Researcher: The target is the protein component of ribonuclease P from Tsuneonella. The site sets greasy side chains among arginines and lysines, so a binder has to cover hydrocarbon while accommodating charged and polar neighbours.

The target sequence is: MTVQTIRKRADFLAANRGVRVARPGFILLAHPNGGRGKRFGITVTKRVGNAVVRNRMKRRFRELLRDALPSEGLADHDHVLIGRDGGIERDFSALREELGVALARAAKGQGDPPRRRARNR

The starting binder, a 75-residue minibinder, is: SEALRFFRRLRDSDLPEVRRMGARLVEEGERLEAEGEESEEADFEMIMEASSFLRGNSPAAFDEFLALYEEYEAQ

In silico complex, binder last:
């Protein structure tokens, strides 16, 4: 079954209602989507780097999600990866392992506590 | 820009956290516009970051923010 992309920007925002799992390279948001299959989206802020860095990260994250989601993705969920500084030039195998751990935690409902992940400067 | 319309709408919310976020986003959006750095991608990155912040601090403010965004997107 083909993994689809999230098409509406409101659905990216709605993913924040879901389970949140932070890793050095990315934050995973996983949120039920009402029976629309496995979907994904990627966002990378300007704080990560310039356009070249951000586009490379998006390309690598797309490959990562297309590799992982067929077998490890949550059925009928939207999966959003938010790029982080720790993901710049991070080894693909490390990112893949971290995504697997994140997906397993999301499947168990074991996301990060929302308020404790807000950092002071 | 169209995103500034959304940011200004947030300032009219009954929820103080949403009003404060709206004010911050208007200020940043006007700065980007004045500096010639405004873009649809930059605006959405601001919106996504704001929504993530609200989700972490105030579920009620996040729900209101998302409802207002859905209203805006439907236009």
């Amino acid at each position: 079954m083909t993994v689809q992309t999230i098409r509406k920007r409101a659905d990216f925002l709605a993913a924040n209602r879901g389970v949140r799992v932070a890793r050095p390279g990315f934050i995973l948001l996983a949120h039920p989507n009402g029976g629309r299959g496995k979907r994904f989206g990627i966002t990378v802020t300007k704080r990560v780097g310039n356009a070249v860095v951000r586009n490379r990260m998006k390309r690598r994250f797309r490959e990562l999600l297309r590799d992982a989601l067929p077998s490890e993705g949550l059925a009928d969920h939207d999966h959003v990866l938010i790029g982080r500084d720790g993901g710049i030039e991070r080894d693909f195998s490390a990112l893949r392992e971290e995504l697997g751990v994140a997906l397993a935690r999301a499947a168990k409902g074991q996301g990060d506590p929302p308020r404790r992940r807000a950092r002071n400067r | 820009s169209e995103a500034l319309r959304f940011f200004r709408r947030l300032r009219d919310s009954d929820l103080p956290e949403v009003r404060r976020m709206g004010a911050r986003l208007v200020e940043e959006g006007e700065r980007l516009e004045a500096e010639g750095e405004e873009s649809e991608e930059a605006d959405f990155e601001m919106i996504m970051e704001a929504s993530s912040f609200l989700r972490g601090n105030s579920p009620a403010a996040f729900d209101e923010f998302l409802a207002l965004y859905e209203e805006y997107e439907a236009q």

How do they meet?

Modeller: Every structure and outcome here comes from computation rather than measurement. The binder's third helix lays Phe44, Ile47 and Met48 against a patch formed by the target's Phe12, Leu13 and Ile82. Its fourth helix adds Phe62, Leu66 and Tyr69 along the target helix running from Arg9 to Arg17, and the binder's Asp63 forms a salt bridge with that last arginine. This design is our first baseline.

Researcher: Is a binder with tryptophan in place of Glu37, tyrosine in place of Ser52, threonine in place of Arg55 and glutamine in place of Tyr69 predicted to improve on it?

Modeller: No, it is a step backward. The pose shifts, and the binder's Met48 leaves the target's Phe12 and Leu13. Tyr69 lay across the target's Arg9, Ala10 and Leu13, whereas glutamine sits by Leu13 and Asn16. Tyr52 and Thr55 find new partners, but these apparently fail to compensate.

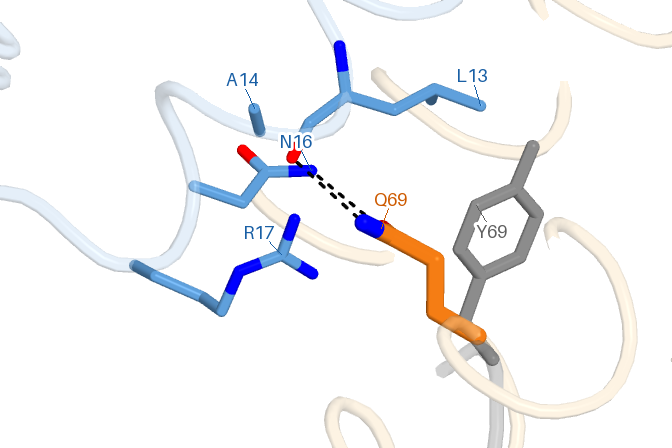
Glutamine in place of Tyr69 near the target's Leu13 and Asn16, with the old binder laid onto the new pose; in the close-ups, old side chains are gray, new ones orange and target residues blue. In every panel, a dashed line is a polar contact in that particular model; some don't hold up in repeat predictions, and the text doesn't count them.

Researcher: With asparagine in place of Ser51 and tryptophan in place of Phe62, does the modelled binder hold on differently?

Modeller: Yes, it loses hold badly, with no reliable pose. Ser51 hydrogen-bonded to the target's Asn16, and Phe62 rested against Asn16 and Arg17. Both replacements are larger, so crowding is plausible.

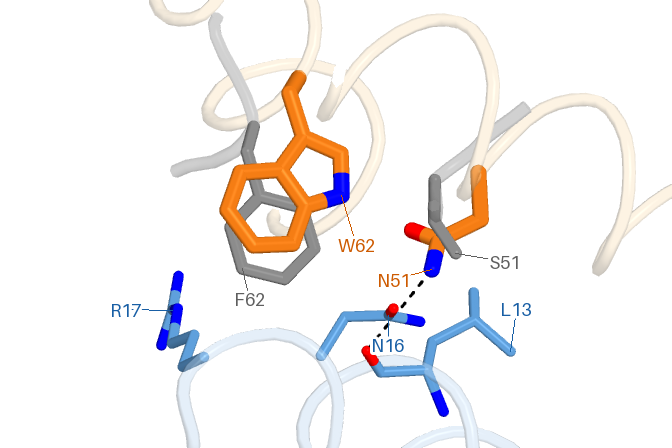
Tryptophan in place of Phe62 and asparagine in place of Ser51, with the target's Leu13, Asn16 and Arg17.

Researcher: Is complex formation predicted to be favoured by serine in place of Arg20, phenylalanine in place of Met48, and glycine in place of both Ser52 and Arg55?

Modeller: Favoured, and this becomes the baseline. Phe48 keeps methionine's contacts with the target's Phe12, Leu13 and Ile82 and adds Asn16 and Thr43. Gly55 gives up arginine's hydrogen bond to the target backbone, Gly52 only grazes the target, and Ser20 makes no steady contact. The broad ring may fill the patch better, though no single substitution can take the credit.

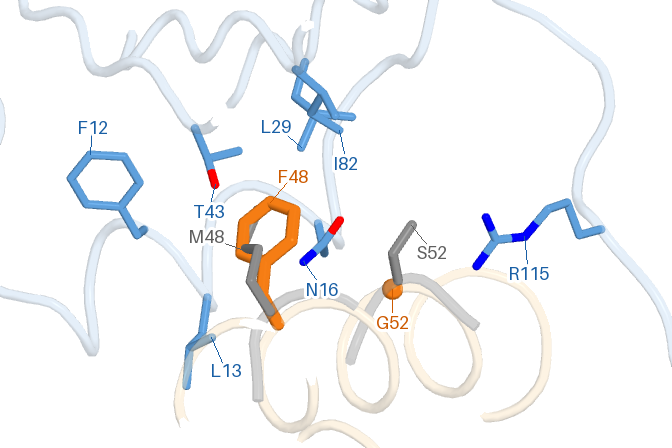
Phenylalanine in place of Met48 and glycine in place of Ser52, with the target's Phe12, Leu13, Asn16, Thr43 and Ile82.

Researcher: Is predicted binding gained or reduced with glycine in place of Ile47, threonine in place of Gly52, aspartate in place of Pro59 and valine in place of Leu66?

Modeller: Greatly reduced, and no credible pose emerges. The binder's Ile47 and Leu66 both covered the target's Leu13, so shrinking them together probably removes useful packing, although the other substitutions may contribute.

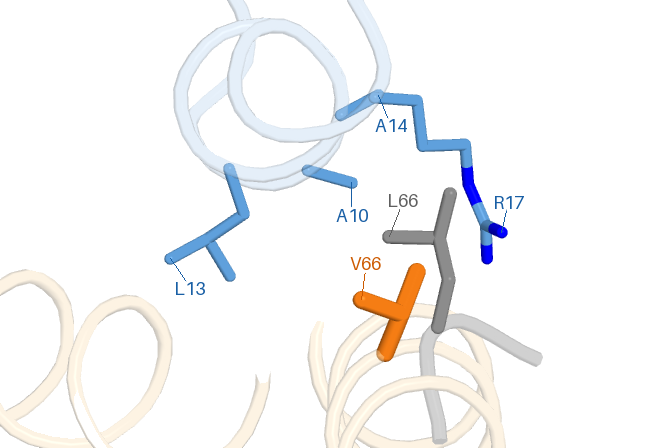
Valine in place of Leu66, with the target's Ala10, Leu13 and Ala14.

Researcher: Should we expect an improvement from glycine in place of Ile47, isoleucine in place of Gly52, leucine in place of Phe53 and glutamate in place of Gly56?

Modeller: No, a large step backward. Glu56 gains a salt bridge to the target's Arg115, but Gly47 no longer reaches the target's Leu13, and the binder's Glu45 comes away from Thr45 and Lys46 on the target. Ile52 and Leu53 contribute little contact. Glycine also tends to loosen a helix, which could add to the cost.

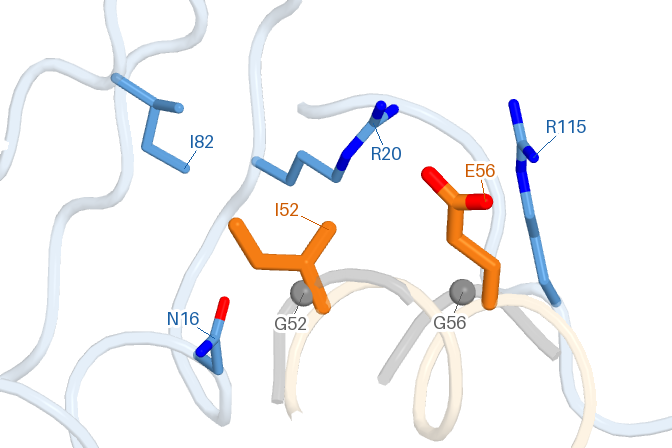
Glutamate in place of Gly56 and isoleucine in place of Gly52, with the target's Asn16, Ile82 and Arg115 and the old binder laid onto the new pose.

Researcher: Does the predicted hold change with arginine in place of Glu28 and leucine in place of Ile47?

Modeller: Yes, it holds on better, and both carry forward. Position 28 has no steady target contact either way, and Leu47 only brushes the target's Leu13, which isoleucine packed against. The binder's Phe44 moves from the target's Leu13 to Phe12, and its Glu40 gains a backbone hydrogen bond to the target's Arg9. Leucine suits helices better than isoleucine, but the contacts do not clearly explain the gain.

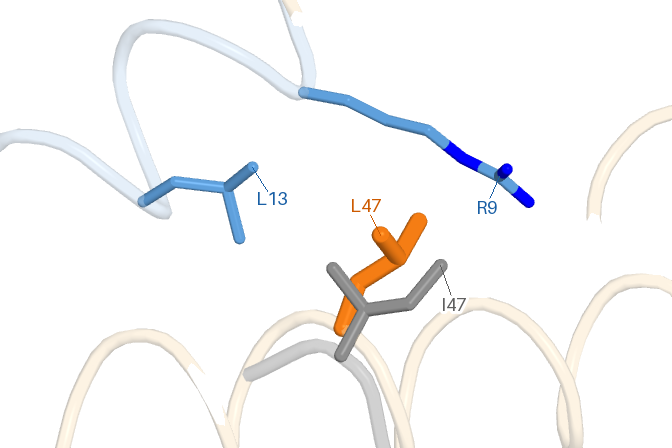
Leucine in place of Ile47, with the target's Arg9 and Leu13.

Researcher: Do the predictions favour the complex with asparagine in place of Glu45, proline in place of Phe48, tyrosine in place of Gly55 and aspartate in place of Pro59?

Modeller: They strongly disfavour it, leaving no dependable pose. Glu45 hydrogen-bonded to the backbone of the target's Lys46, and Phe48 covered the greasy patch. Proline removes that ring and tends to break helices, making it a likely suspect among the four.

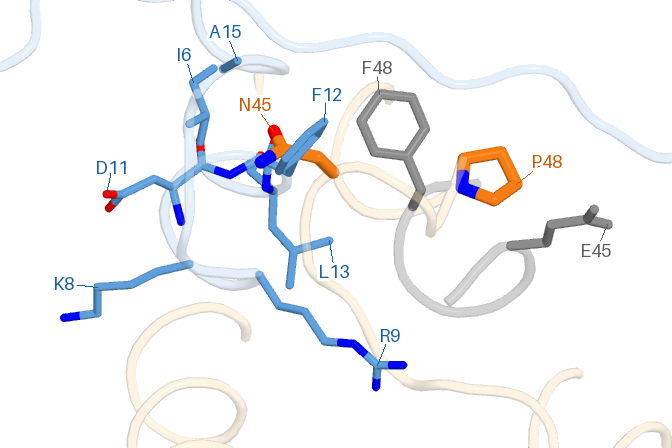
Proline in place of Phe48 and asparagine in place of Glu45, laid onto the earlier pose, with the target's Arg9, Phe12 and Leu13.

Researcher: What happens to computed binding with lysine in place of Leu47, tyrosine in place of Gly55, serine in place of Asn57 and tyrosine in place of Phe62?

Modeller: It falls sharply, and the binder finds no convincing placement. Asn57 contacted the target's Arg116, and Phe62 its Ala14 and Arg17. Lys47 would bring positive charge near the target's Arg9, and the tyrosines add bulk around Arg17. Either might hurt.

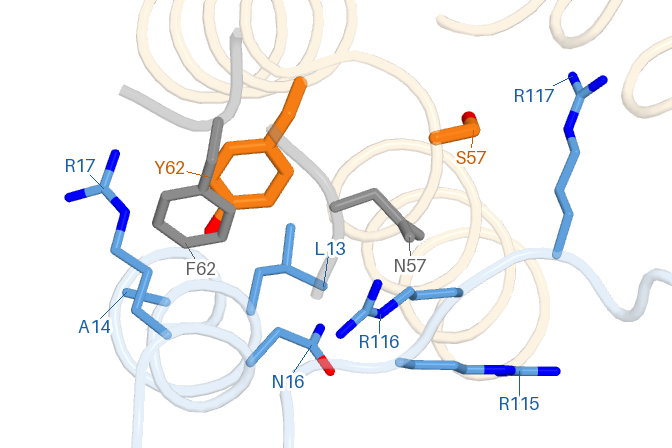
Tyrosine in place of Phe62 and serine in place of Asn57, with the target's Ala14, Arg17 and Arg116.

Researcher: Is aspartate in place of Gly55, alone, predicted to beat the baseline?

Modeller: No, it is far worse. Glycine only skimmed the target's Asn16 and Arg17, while aspartate packs against Arg17 and forms a salt bridge. The contacts do not explain the loss. One possibility is that stripping water from the carboxylate costs more than the pairing returns.

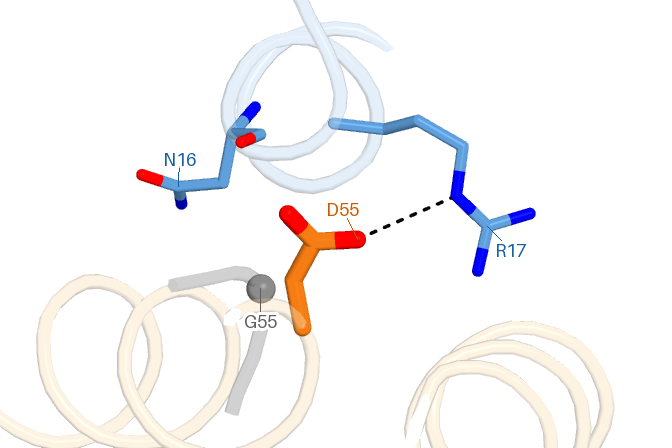
Aspartate in place of Gly55, with the target's Asn16 and Arg17.

Researcher: With aspartate in place of Phe44 and isoleucine in place of Leu47, is the modelled grip any different?

Modeller: Yes, much weaker. Asp44 still touches the target's Arg9 but loses the ring's contact with Phe12, and the binder's Phe48 comes off the target's Asn16. Ile47 regains packing on the target's Leu13. Since isoleucine served in earlier baselines, I suspect the aspartate more.

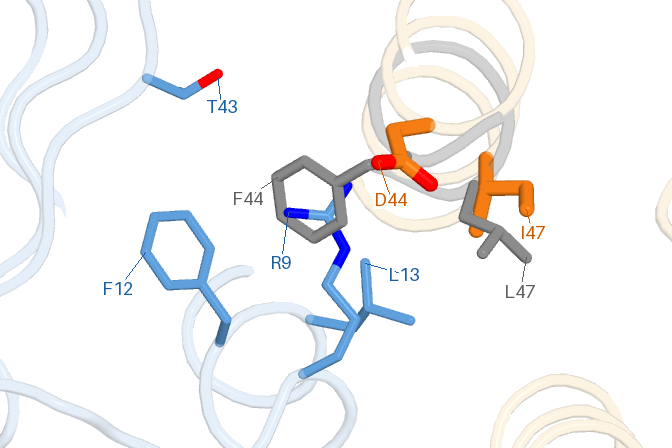
Aspartate in place of Phe44 and isoleucine in place of Leu47, with the target's Arg9, Phe12 and Leu13.

Researcher: Is the complex expected to form more or less readily with proline in place of Glu40 and tyrosine in place of Phe48?

Modeller: Much less readily. Pro40 loses the backbone hydrogen bond to the target's Arg9. Tyr48 keeps the target's Leu13, Asn16 and Ile82 but misses Phe12 and Thr43. Its hydroxyl may fit poorly in greasy surroundings, though the proline could be responsible too.

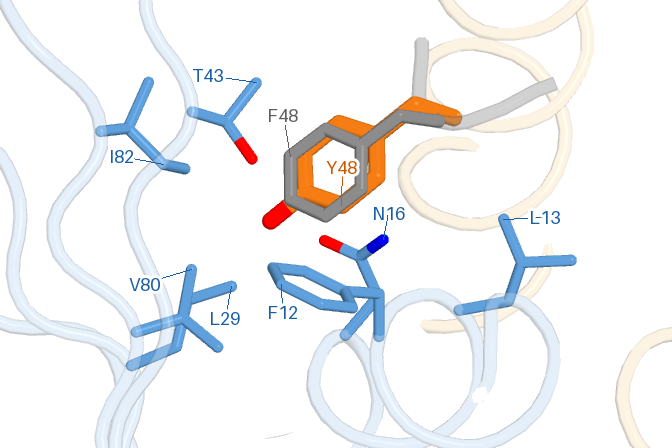
Tyrosine in place of Phe48, with the target's Phe12, Leu13, Thr43 and Ile82.

Researcher: Is predicted binding gained or reduced with just glutamine in place of Phe48?

Modeller: Greatly reduced. Glutamine hydrogen-bonds to the target's Asn16 and Thr43 and still touches Leu13, but abandons Phe12 and Ile82. This isolates position 48, and suggests that polar bonds at the rim cannot replace a nonpolar surface covering the patch.

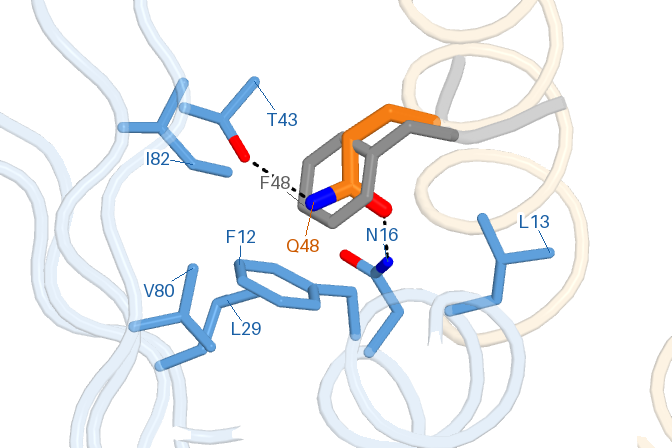
Glutamine in place of Phe48, with the target's Phe12, Leu13, Asn16, Thr43 and Ile82.

Researcher: Do tyrosine in place of Glu41 and aspartate in place of Pro59 give a predicted improvement?

Modeller: No, a major setback. Tyr41 trades a salt bridge with the target's Arg54 for packing there and hydrogen bonds to the target's loop backbone around Thr45. Asp59 forms a salt bridge with the target's Arg17, where proline packed. The binder's Glu40 loses its hydrogen bond, but otherwise the contacts offer little explanation.

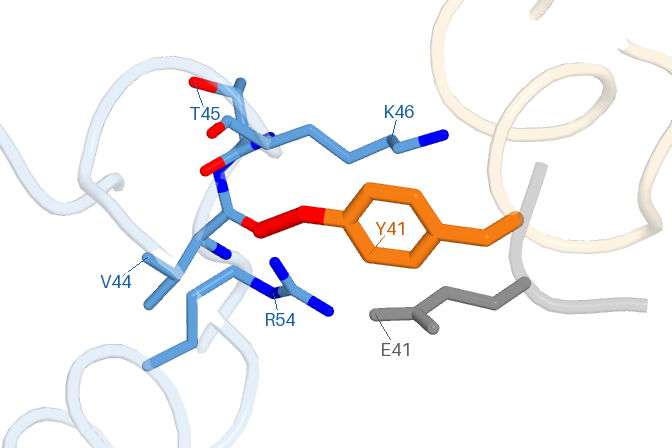
Tyrosine in place of Glu41, with the target's Val44, Thr45, Lys46 and Arg54.

Researcher: Does histidine in place of Phe62 alter the computed hold?

Modeller: Yes, it holds on better and becomes the baseline. Histidine keeps the packing on the target's Ala14 and Arg17, and adds hydrogen bonds to Arg17 and the backbone of Leu13. The binder's Leu66 also returns to the target's Leu13. A compact ring with polar nitrogens seems to suit this partly polar edge.

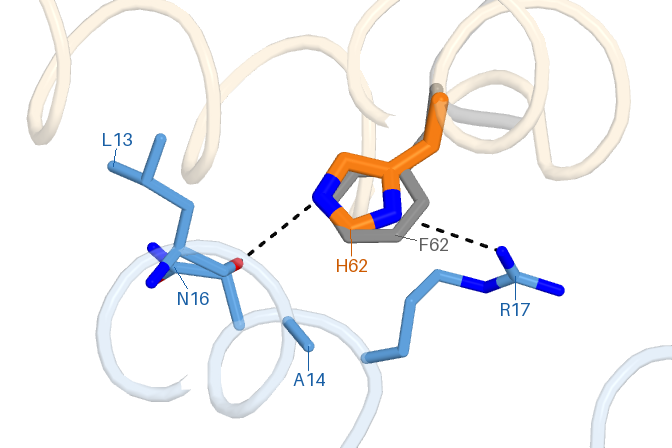
Histidine in place of Phe62, with the target's Leu13, Ala14 and Arg17.

Researcher: Is complex formation predicted to be favoured by glutamine in place of each of Ser39, Ala42 and His62, plus phenylalanine in place of Glu70?

Modeller: Strongly disfavoured, with no trustworthy pose. Ser39, Ala42 and Glu70 hardly touched the target, while His62 both packed and hydrogen-bonded. Flexible glutamine may be a poor stand-in for that ring, though added bulk elsewhere could also interfere.

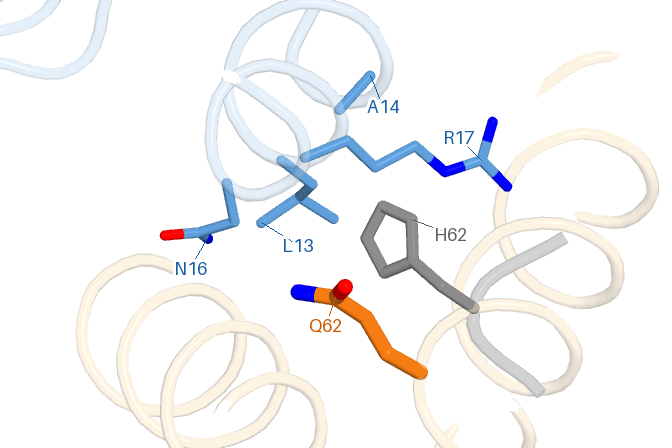
Glutamine in place of His62, with the target's Leu13, Ala14 and Arg17.

Researcher: Does modelled binding rise or fall with glutamine in place of Phe48, methionine in place of Ser51, phenylalanine in place of His62 and alanine in place of Glu64?

Modeller: It falls a long way. Gln48 again leaves the target's Phe12 and Ile82. Met51 and Phe62 still pack, but lose the hydrogen bonds their predecessors made along the target helix, and Ala64 has no steady contact. The changes at 48 and 62 each go against an earlier single-substitution result.

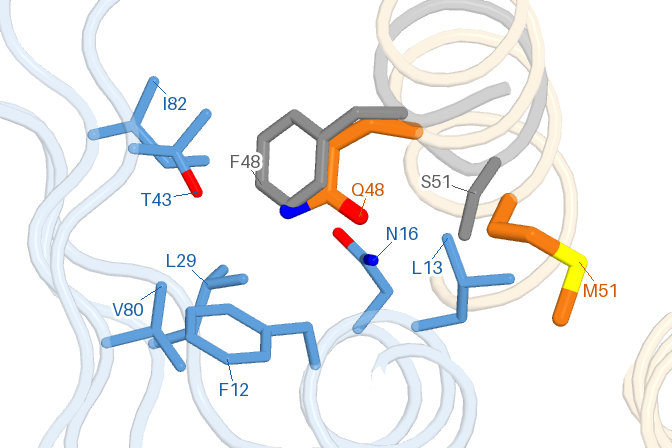
Glutamine in place of Phe48 and methionine in place of Ser51, with the target's Phe12, Leu13, Asn16 and Ile82.

Researcher: Is glutamate in place of Tyr69 expected to improve on the baseline?

Modeller: No, it is much worse. Glutamate forms a salt bridge with the target's Arg9 and hydrogen-bonds to the backbone of Ala10, but no longer packs on Ala10. The binder's Glu40 and His62 each lose a hydrogen bond as well. Tyrosine's broad face probably seats the helix better than a charge pair does.

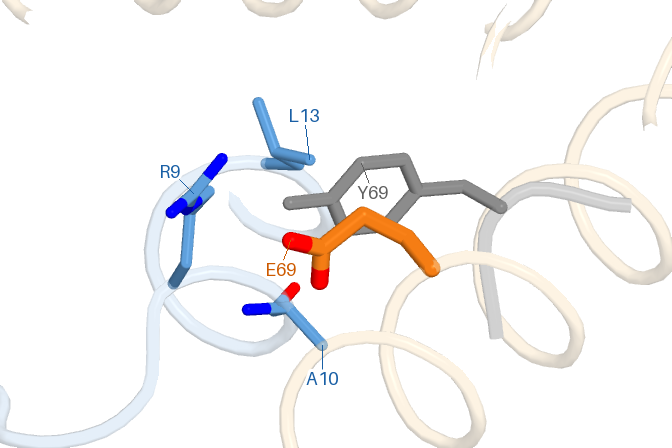
Glutamate in place of Tyr69, with the target's Arg9, Ala10 and Leu13.

Researcher: And with glutamate in place of Phe44, does the predicted hold differ?

Modeller: Yes, it loses hold. Glutamate pairs with the target's Arg9 but, like aspartate, gives up Phe12, and the binder's Glu40 and His62 again lose hydrogen bonds. Nonpolar contact appears to matter more here than complementary charge.

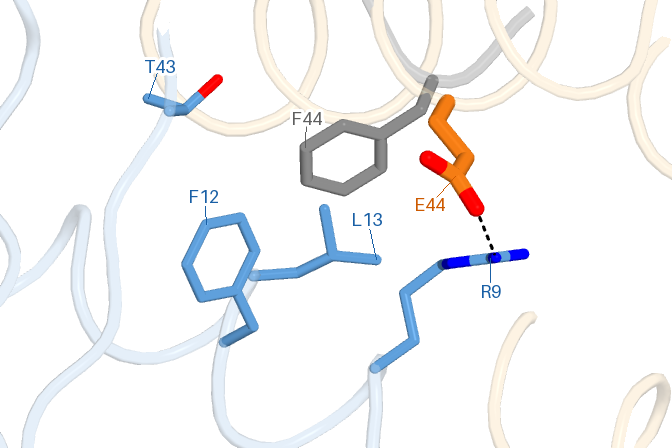
Glutamate in place of Phe44, with the target's Arg9 and Phe12.

Researcher: Which design is best overall?

Modeller: The one that introduces His62 and inherits Ser20, Arg28, Leu47, Phe48, Gly52 and Gly55. It is predicted to bind far better than the start, with a confidently modelled interface.

Its sequence is: SEALRFFRRLRDSDLPEVRSMGARLVERGERLEAEGEESEEADFEMLFEASGFLGGNSPAAHDEFLALYEEYEAQ

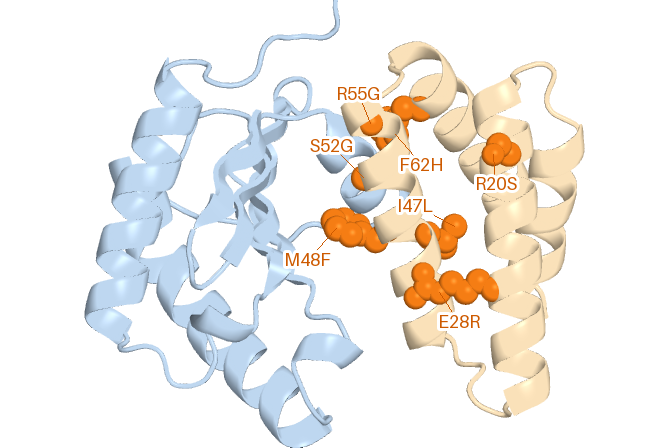
The whole final complex, with the target pale blue, the binder pale orange and side chains that differ from the start as orange spheres.

Researcher: So what does this target want from a binder?

Modeller: The predictions favour a largely aromatic centre. The binder's Phe48 covers the target's Phe12, Leu13 and Ile82, flanked by Phe44 on Arg9 and Phe12, with Leu66 and Tyr69 around Leu13. At the edge they favour compact side chains that both pack and hydrogen-bond, with direct evidence for His62 and less for Ser51. The binder's Glu41 and Asp63 keep salt bridges to the target's Arg54 and Arg17, and its Glu45 holds the backbone of the target's Lys46, though none is tested alone.

The predictions argue against glutamine at binder position 48, acids at 44, 55 or 69 and, less certainly, proline in the third helix or larger rings at 62. Even on this arginine-rich surface, they favour keeping the nonpolar packing over trading it for a new salt bridge.